Reading a nanobody's grip on a LysM domain

What are we trying to hold? The target is a LysM peptidoglycan-binding domain-containing protein from Saprospiraceae, and the chain shown may be only one domain of it. LysM domains are small folds known for recognizing cell-wall sugars such as peptidoglycan.

Target sequence: MTHTPNREVTVTIADGNPTSKNSNAFQYHQIEKGDTLYNLSKKYNTSVDSIKTINNLGDEGIKIGQTIRIQ

The binder is a nanobody, a single antibody domain that makes most of its contacts through its CDR loops. Its residues are numbered sequentially along the chain, not by an antibody scheme.

Starting nanobody sequence: DVQLVESGGGLVHPGGSLRLSCAASGRTSSIYAMGWFRQAPGKDREFVAAIEWRSGIAYYADSVQGRFTISRDNDKNSVYLQMNSLKPEDTAVYYCAAVSSRDYSLDDSDFDYWGRGTQVTVSS

Where does the nanobody sit? The target offers a helical patch with L37, Y38, N39, K42 and K52, flanked by loop residues K33 to T36 and D59 to I64. It is a mixed surface: greasy spots at L37, I62 and I64, an aromatic ring at Y38, and several lysines. On the binder, CDR2 supplies I57, A58 and Y59, and CDR3 supplies R102 through D107. Framework residues help too: F47 rests on I64, Y60 shares backbone hydrogen bonds with I62 and I64, and D62 forms a salt bridge with K63.

The structures and the binding effects described here are plausible, but all of them are computed predictions, not measurements.

Suppose we begin with charge and size together, in I57->E + R102->T. In the parent sequence, the binder's I57 lies against the target's L37 and K52, while R102 covers Y38. Could a glutamate find K52, and could a small threonine do for Y38? The pair is predicted to bind far more weakly, and the model no longer settles on a dependable placement for either residue. A likely reason is that a charged side chain suits L37 poorly, but the two mutations cannot be separated here. The parent sequence stays.

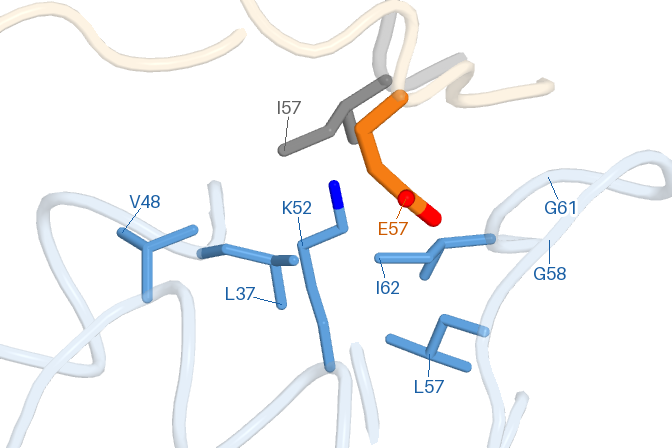
Close-up of I57->E with target residues L37, V48, K52, L57, G58, G61 and I62; the old side chain is gray, the new one orange and the target blue. These views use one predicted model apiece and draw its polar contacts as dashes; the text goes by what most predictions agree on, which may be fewer bonds.

What does a single hydroxyl do? Take Y59->F + S105->Y. Y59 in CDR2 touches T36 and I62, and its side chain hydrogen-bonds to the backbone of L37; phenylalanine keeps the ring but not that bond. S105 in CDR3 sits on G34, where tyrosine is much bulkier. The candidate is predicted to be severely damaging, with no trustworthy position for either new residue. The lost hydroxyl or the added bulk could be responsible, and this pair does not say which. The parent sequence is unchanged.

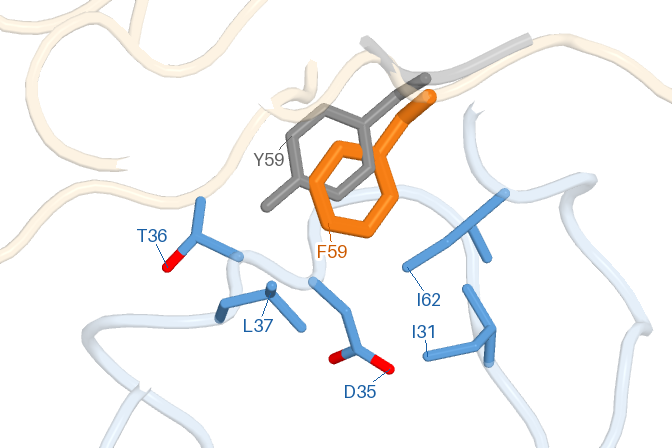
Close-up of Y59->F with target residues I31, D35, T36, L37 and I62.

Can the two neighbors in CDR2 trade characters, the greasy one turning polar and the polar one greasy? That is I57->Q + Y59->I. I57 covers L37 and K52; Y59 holds T36, I62 and the backbone of L37. The swap is predicted to bind much worse, and the modelled contacts at both positions become unreliable. Polarity now falls where I57 met L37, and the ring is gone from 59, so either change may contribute. It is not kept.

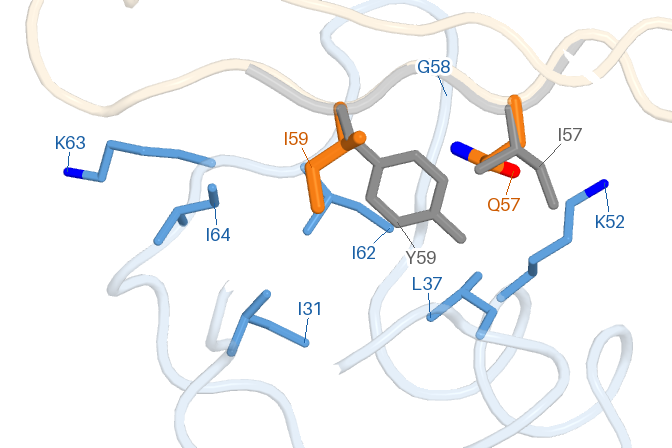
Close-up of I57->Q and Y59->I, laid onto the earlier design's pose, with target residues I31, L37, K52, G58, I62, K63 and I64.

What if only Y59->I is made? The same contacts are at stake: T36, I62 and the hydrogen bond to L37's backbone. Isoleucine is greasy enough for I62, but it has neither ring nor hydroxyl. This single mutation is predicted to bind far more weakly, and isoleucine gets no dependable placement. So losing the tyrosine is enough, by prediction, to undo the design, probably because isoleucine cannot replace both its aromatic surface and its hydrogen bond. The parent sequence stands.

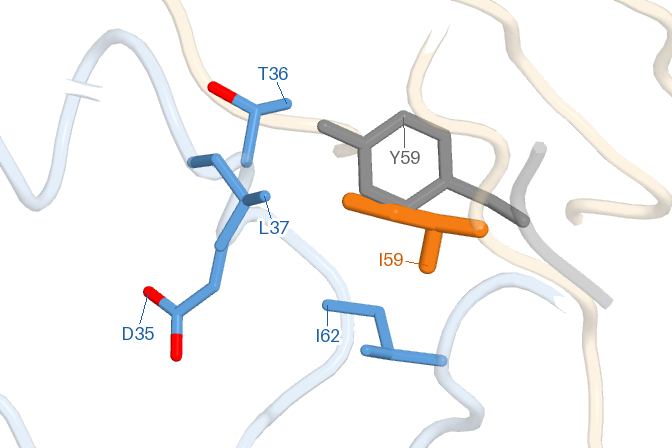
Close-up of Y59->I with target residues D35, T36, L37 and I62.

Now consider a residue that works mainly through its backbone. A58 in CDR2 shares a backbone hydrogen bond with I62, and its small side chain adds little. What would A58->K do with a long, charged one? It is predicted to bind more tightly. The backbone bond to I62 remains, and the lysine side chain gains a hydrogen bond to the backbone of the target's D59. The likely benefit is a new polar contact at no cost to the old one. A58->K is carried forward, and the parent sequence now has K58.

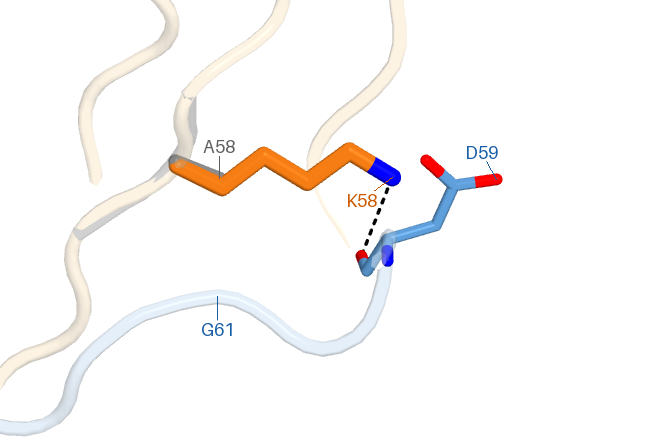
Close-up of A58->K with target residues D59 and G61.

Does R102 need its charge, and does S105 have room for one more methyl group? Try R102->Q + S105->T. In the current parent, R102 rests on Y38 and hydrogen-bonds to it, while S105 sits on G34. The candidate is predicted to be tolerated, with binding about level. Q102 still covers Y38 without the hydrogen bond, T105 stays on G34, and nearby Y104 loses its backbone hydrogen bond to N39. Both new residues are polar and uncharged, which this region seems to accept, at least as a pair. With no gain, the parent sequence is retained.

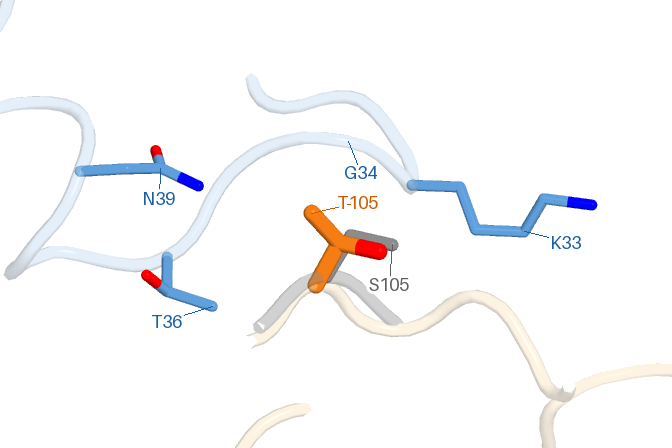
Close-up of S105->T with target residues K33, G34, T36 and N39.

How about three changes at once: S55->D + S105->I + D107->R? S55 in CDR2 has no steady contact, S105 meets G34, and D107 forms a salt bridge with the target's K33. The trio is predicted to be heavily damaging, and none of the three new residues has a reliable position. The clearest suspect is D107->R, since it sets a positive charge facing a lysine, though the blame cannot be divided. Nothing is carried forward.

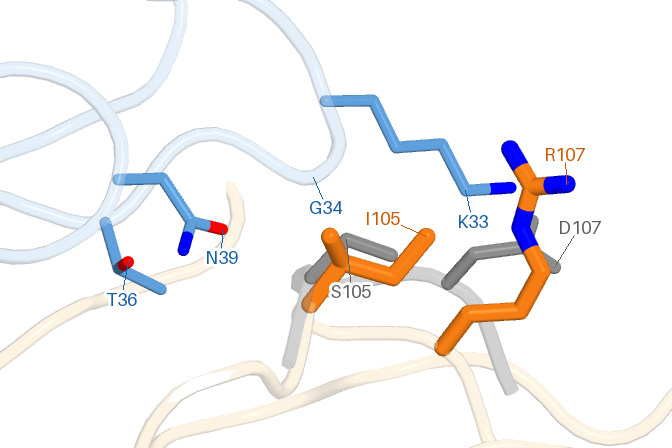
Close-up of S105->I and D107->R with target residues K33, G34, T36 and N39.

If position 57 stays greasy, does its exact shape matter? I57->L keeps the size and changes the branching. The isoleucine lies on L37. The leucine is predicted to bind about as well as the parent. It covers L37 and also reaches I62, while Y104 gains a backbone hydrogen bond to T36 and L106 touches T36. These extra contacts bring no predicted gain, and the contacts don't explain why. The parent sequence keeps I57.

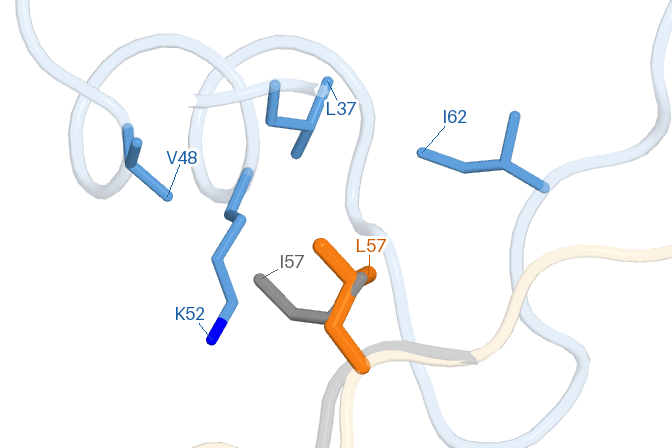
Close-up of I57->L with target residues L37, V48, K52 and I62.

Would leucine serve at position 59? Y59->L again gives up the ring and hydroxyl that meet T36, I62 and the backbone of L37. It is predicted to bind far worse, and the leucine has no settled place in the model. Like isoleucine, leucine offers grease alone, which probably isn't enough here. The parent sequence holds.

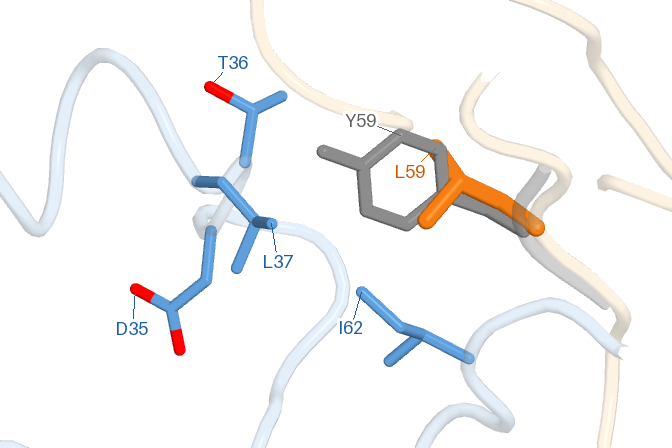
Close-up of Y59->L, laid onto the earlier design's pose, with target residues D35, T36, L37 and I62.

What happens when three contacts are trimmed together, in Y59->F + Y104->L + S105->A? Y59 makes its usual contacts, Y104 packs on T36 and gives a backbone hydrogen bond to N39, and S105 sits on G34. The candidate is predicted to bind much more weakly, with all three positions left uncertain. Each mutation removes a hydroxyl, so lost polarity is a fair guess, but no single change can be blamed. The parent sequence remains.

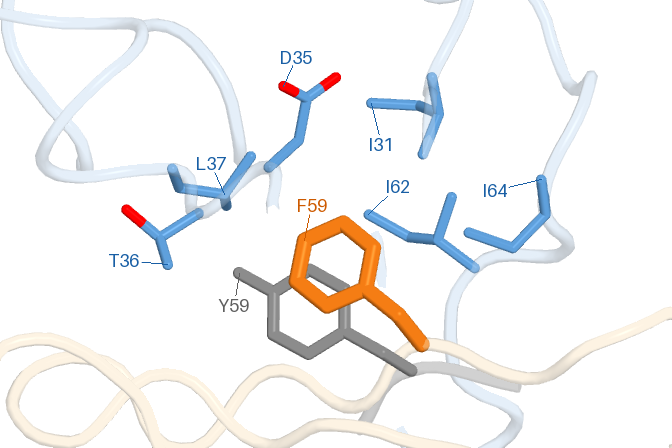
Close-up of Y59->F with target residues I31, D35, T36, L37, I62 and I64.

Can the charge at position 102 be reversed? R102->E replaces an arginine that rests on Y38 and hydrogen-bonds to it. The glutamate is predicted to be strongly damaging. Oddly, it still touches Y38 and still hydrogen-bonds to it, so the listed contacts don't explain the loss. The reversed charge is the plainest difference and may be what hurts. R102 is kept.

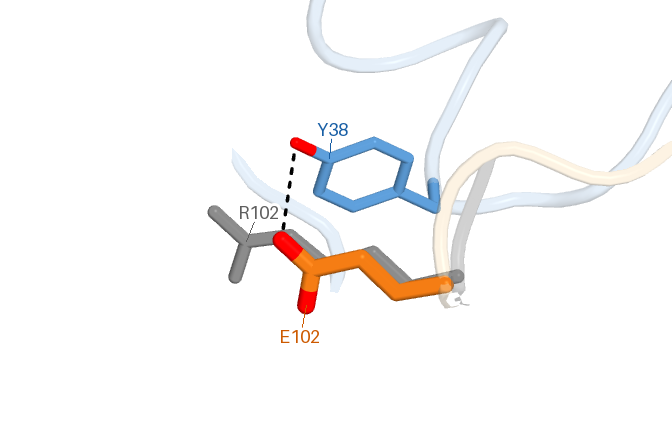
Close-up of R102->E with target residue Y38.

And a shorter acid at the same place? R102->D also puts a negative charge where arginine meets Y38. It is predicted to bind far more weakly, and the aspartate has no dependable position. Both acids fare badly, which fits a dislike of negative charge here, though aspartate is also much shorter than arginine. The parent sequence is unchanged.

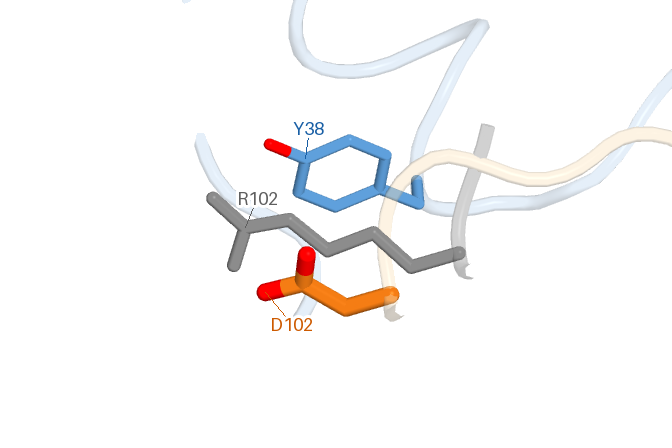
Close-up of R102->D with target residue Y38.

What if S105 becomes greasy without becoming very large? S105->V is a single mutation at the residue that sits on G34. It is predicted to bind more weakly, a plain loss rather than a collapse. Valine still rests on G34, so the contact itself is not what changes. The missing hydroxyl is one possible reason, the extra bulk another. S105 stays.

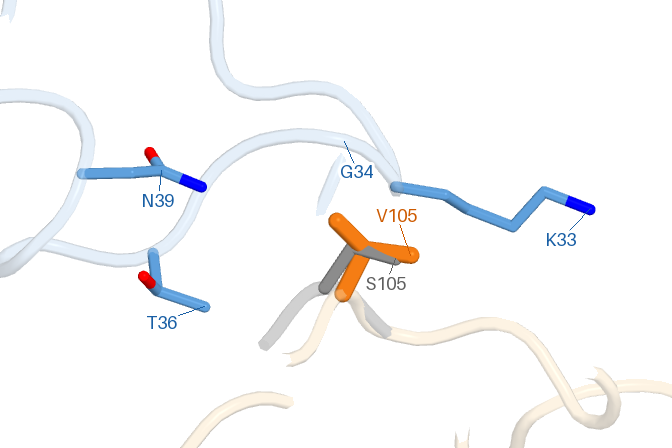
Close-up of S105->V with target residues K33, G34, T36 and N39.

Is L106 as forgiving of a reshaped side chain as position 57? L106 touches K33 and I64 and shares a backbone hydrogen bond with K33. L106->I is predicted to bind worse. The isoleucine's backbone bond moves to G34, and its side chain meets T36 instead of I64. Since grease and size barely change, the different branching probably fits this spot less well. L106 is retained.

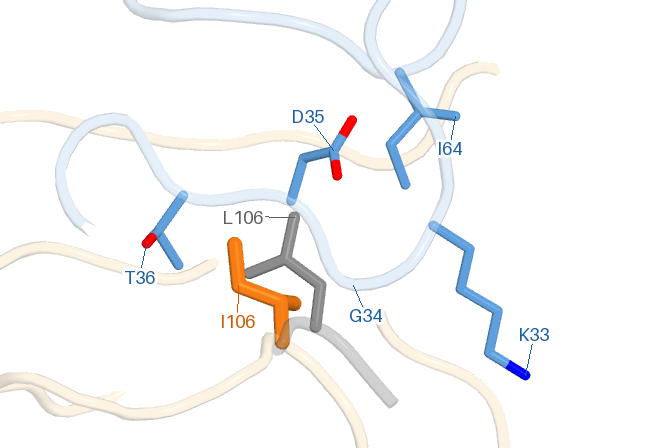
Close-up of L106->I with target residues K33, G34, D35, T36 and I64.

Can two polar groups go together, in Y59->F + D107->N? The first removes the hydroxyl that bonds to L37's backbone; the second removes the charge that pairs with K33. The candidate is predicted to be severely damaging, and neither new residue is placed with confidence. Losing both polar links would fit that result, but the pair can't tell us which matters more. The parent sequence stands.

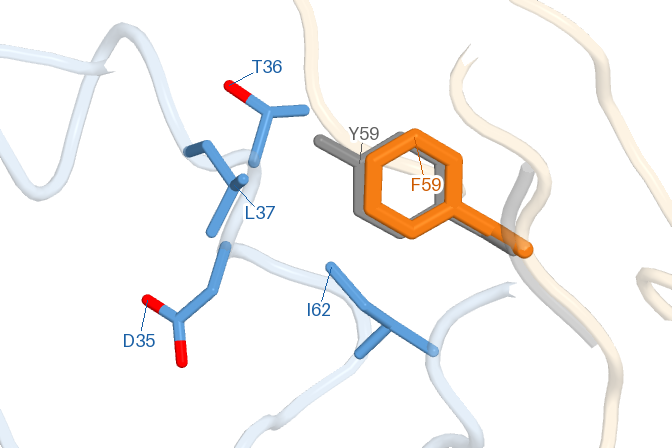
Close-up of Y59->F, laid onto the earlier design's pose, with target residues D35, T36, L37 and I62.

With D107 left alone, how do S55->D + S105->I behave? S55 has no steady contact, and S105 sits on G34. The pair is predicted to bind far worse. D55 makes only slight contact with K52, I105 still meets G34, and Y104 loses its backbone bond to N39. That lost bond is a weak explanation, since R102->Q + S105->T lost it too and held level. The bulky, greasy isoleucine is a likelier cause, but the pair doesn't prove it. Neither mutation is kept.

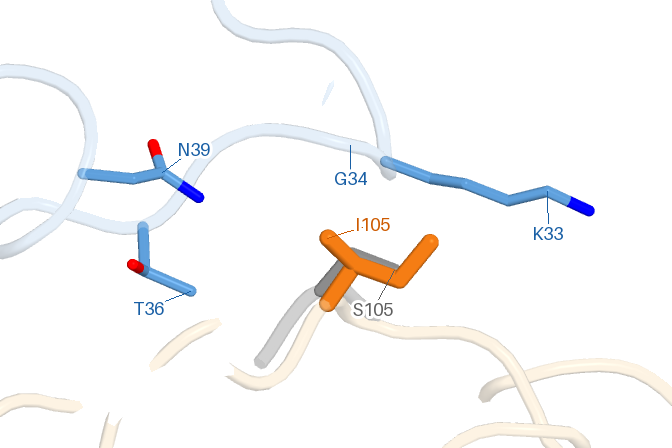
Close-up of S105->I with target residues K33, G34, T36 and N39.

Suppose I57->L returns with a partner, as I57->L + D107->E. I57 lies on L37, and D107 is paired with K33; glutamate keeps the negative charge on a longer side chain. The candidate is predicted to bind better. L57 covers L37, K52 and I62, and E107 rests on K33, though the salt bridge is not seen in this model. Because I57->L alone made no difference, the gain probably depends on the longer acid, alone or with the leucine. Both mutations are carried forward alongside K58.

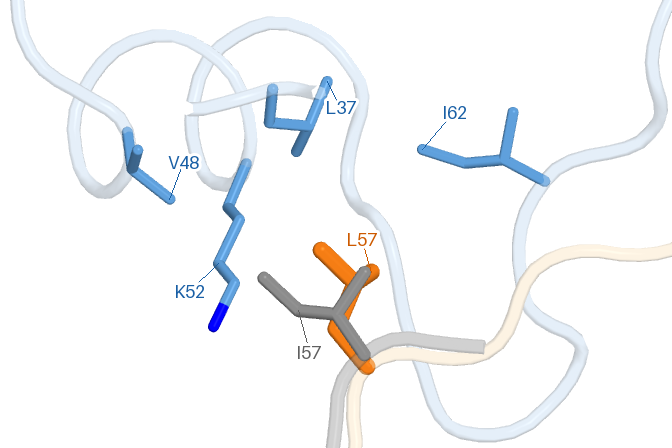
Close-up of I57->L with target residues L37, V48, K52 and I62.

What do W53->L + S55->D + S105->T do to this new parent? W53 has no steady contact, S55 only grazes K52, and S105 sits on G34. The trio is predicted to be advantageous. D55 now forms a salt bridge with K52, T105 stays on G34, and L53 still touches nothing steadily. Y104 loses its backbone bond to N39, and L106 its contact with T36. The new pairing of opposite charges is the likeliest help, but the three changes were never separated. All three are carried forward.

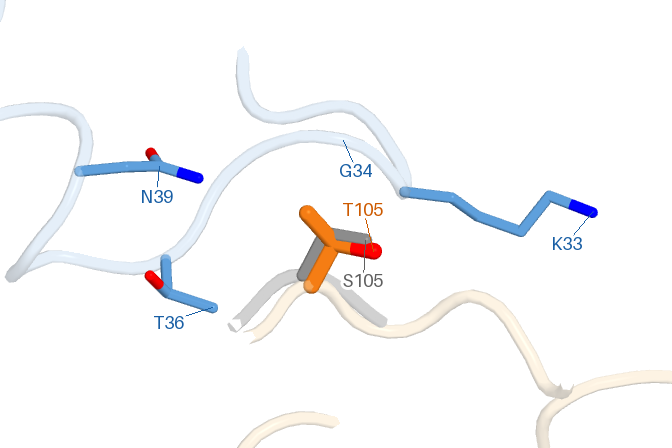
Close-up of S105->T with target residues K33, G34, T36 and N39.

Which sequence is the overall best? It is the one carrying W53->L, S55->D, I57->L, A58->K, S105->T and D107->E, and it is predicted to bind far more tightly than the starting nanobody.

Final nanobody sequence: DVQLVESGGGLVHPGGSLRLSCAASGRTSSIYAMGWFRQAPGKDREFVAAIELRDGLKYYADSVQGRFTISRDNDKNSVYLQMNSLKPEDTAVYYCAAVSSRDYTLEDSDFDYWGRGTQVTVSS

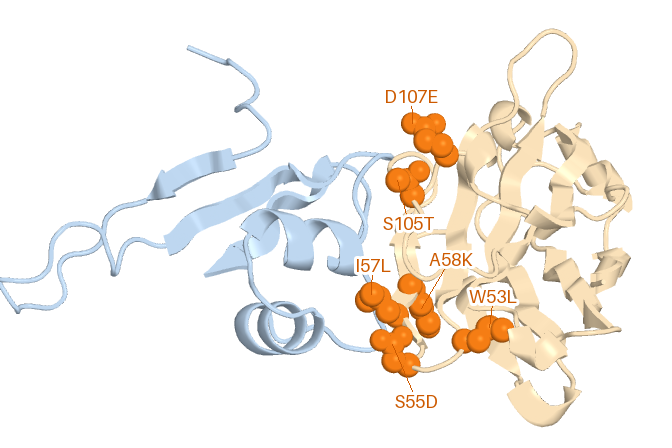
The whole final complex, with the target in pale blue, the binder in pale orange and the side chains that differ from the start as orange spheres.

So what does this target want from a binder, as far as the predictions go? At position 59 they favor tyrosine, which meets T36, I62 and the backbone of L37. Isoleucine and leucine each fail there alone; phenylalanine appears only in poor combinations, so the hydroxyl's own share is unsettled. At 57 they favor a greasy side chain against L37. Isoleucine and leucine score alike, while glutamate and glutamine were seen only in company that did badly.

Where the target shows lysines, the predictions favor acids. D55 pairs with K52, E107 with K33, D62 with K63, and in the final model D103 with K42. Of these, 55 and 107 were changed only in combinations, so their separate worth is uncertain. K58 is better supported: added alone, it reaches the backbone of D59.

Position 102, over Y38, favors arginine, may accept glutamine, and should not be made acidic. Position 105, on G34, suits a small polar residue, serine or threonine; valine alone is predicted to weaken binding, and isoleucine and tyrosine appear only in failing combinations. Position 106 favors leucine over isoleucine. Beneath all this, F47 on I64 and the backbone bonds of Y60 and K58 were left intact throughout, and the predictions give no reason to disturb them.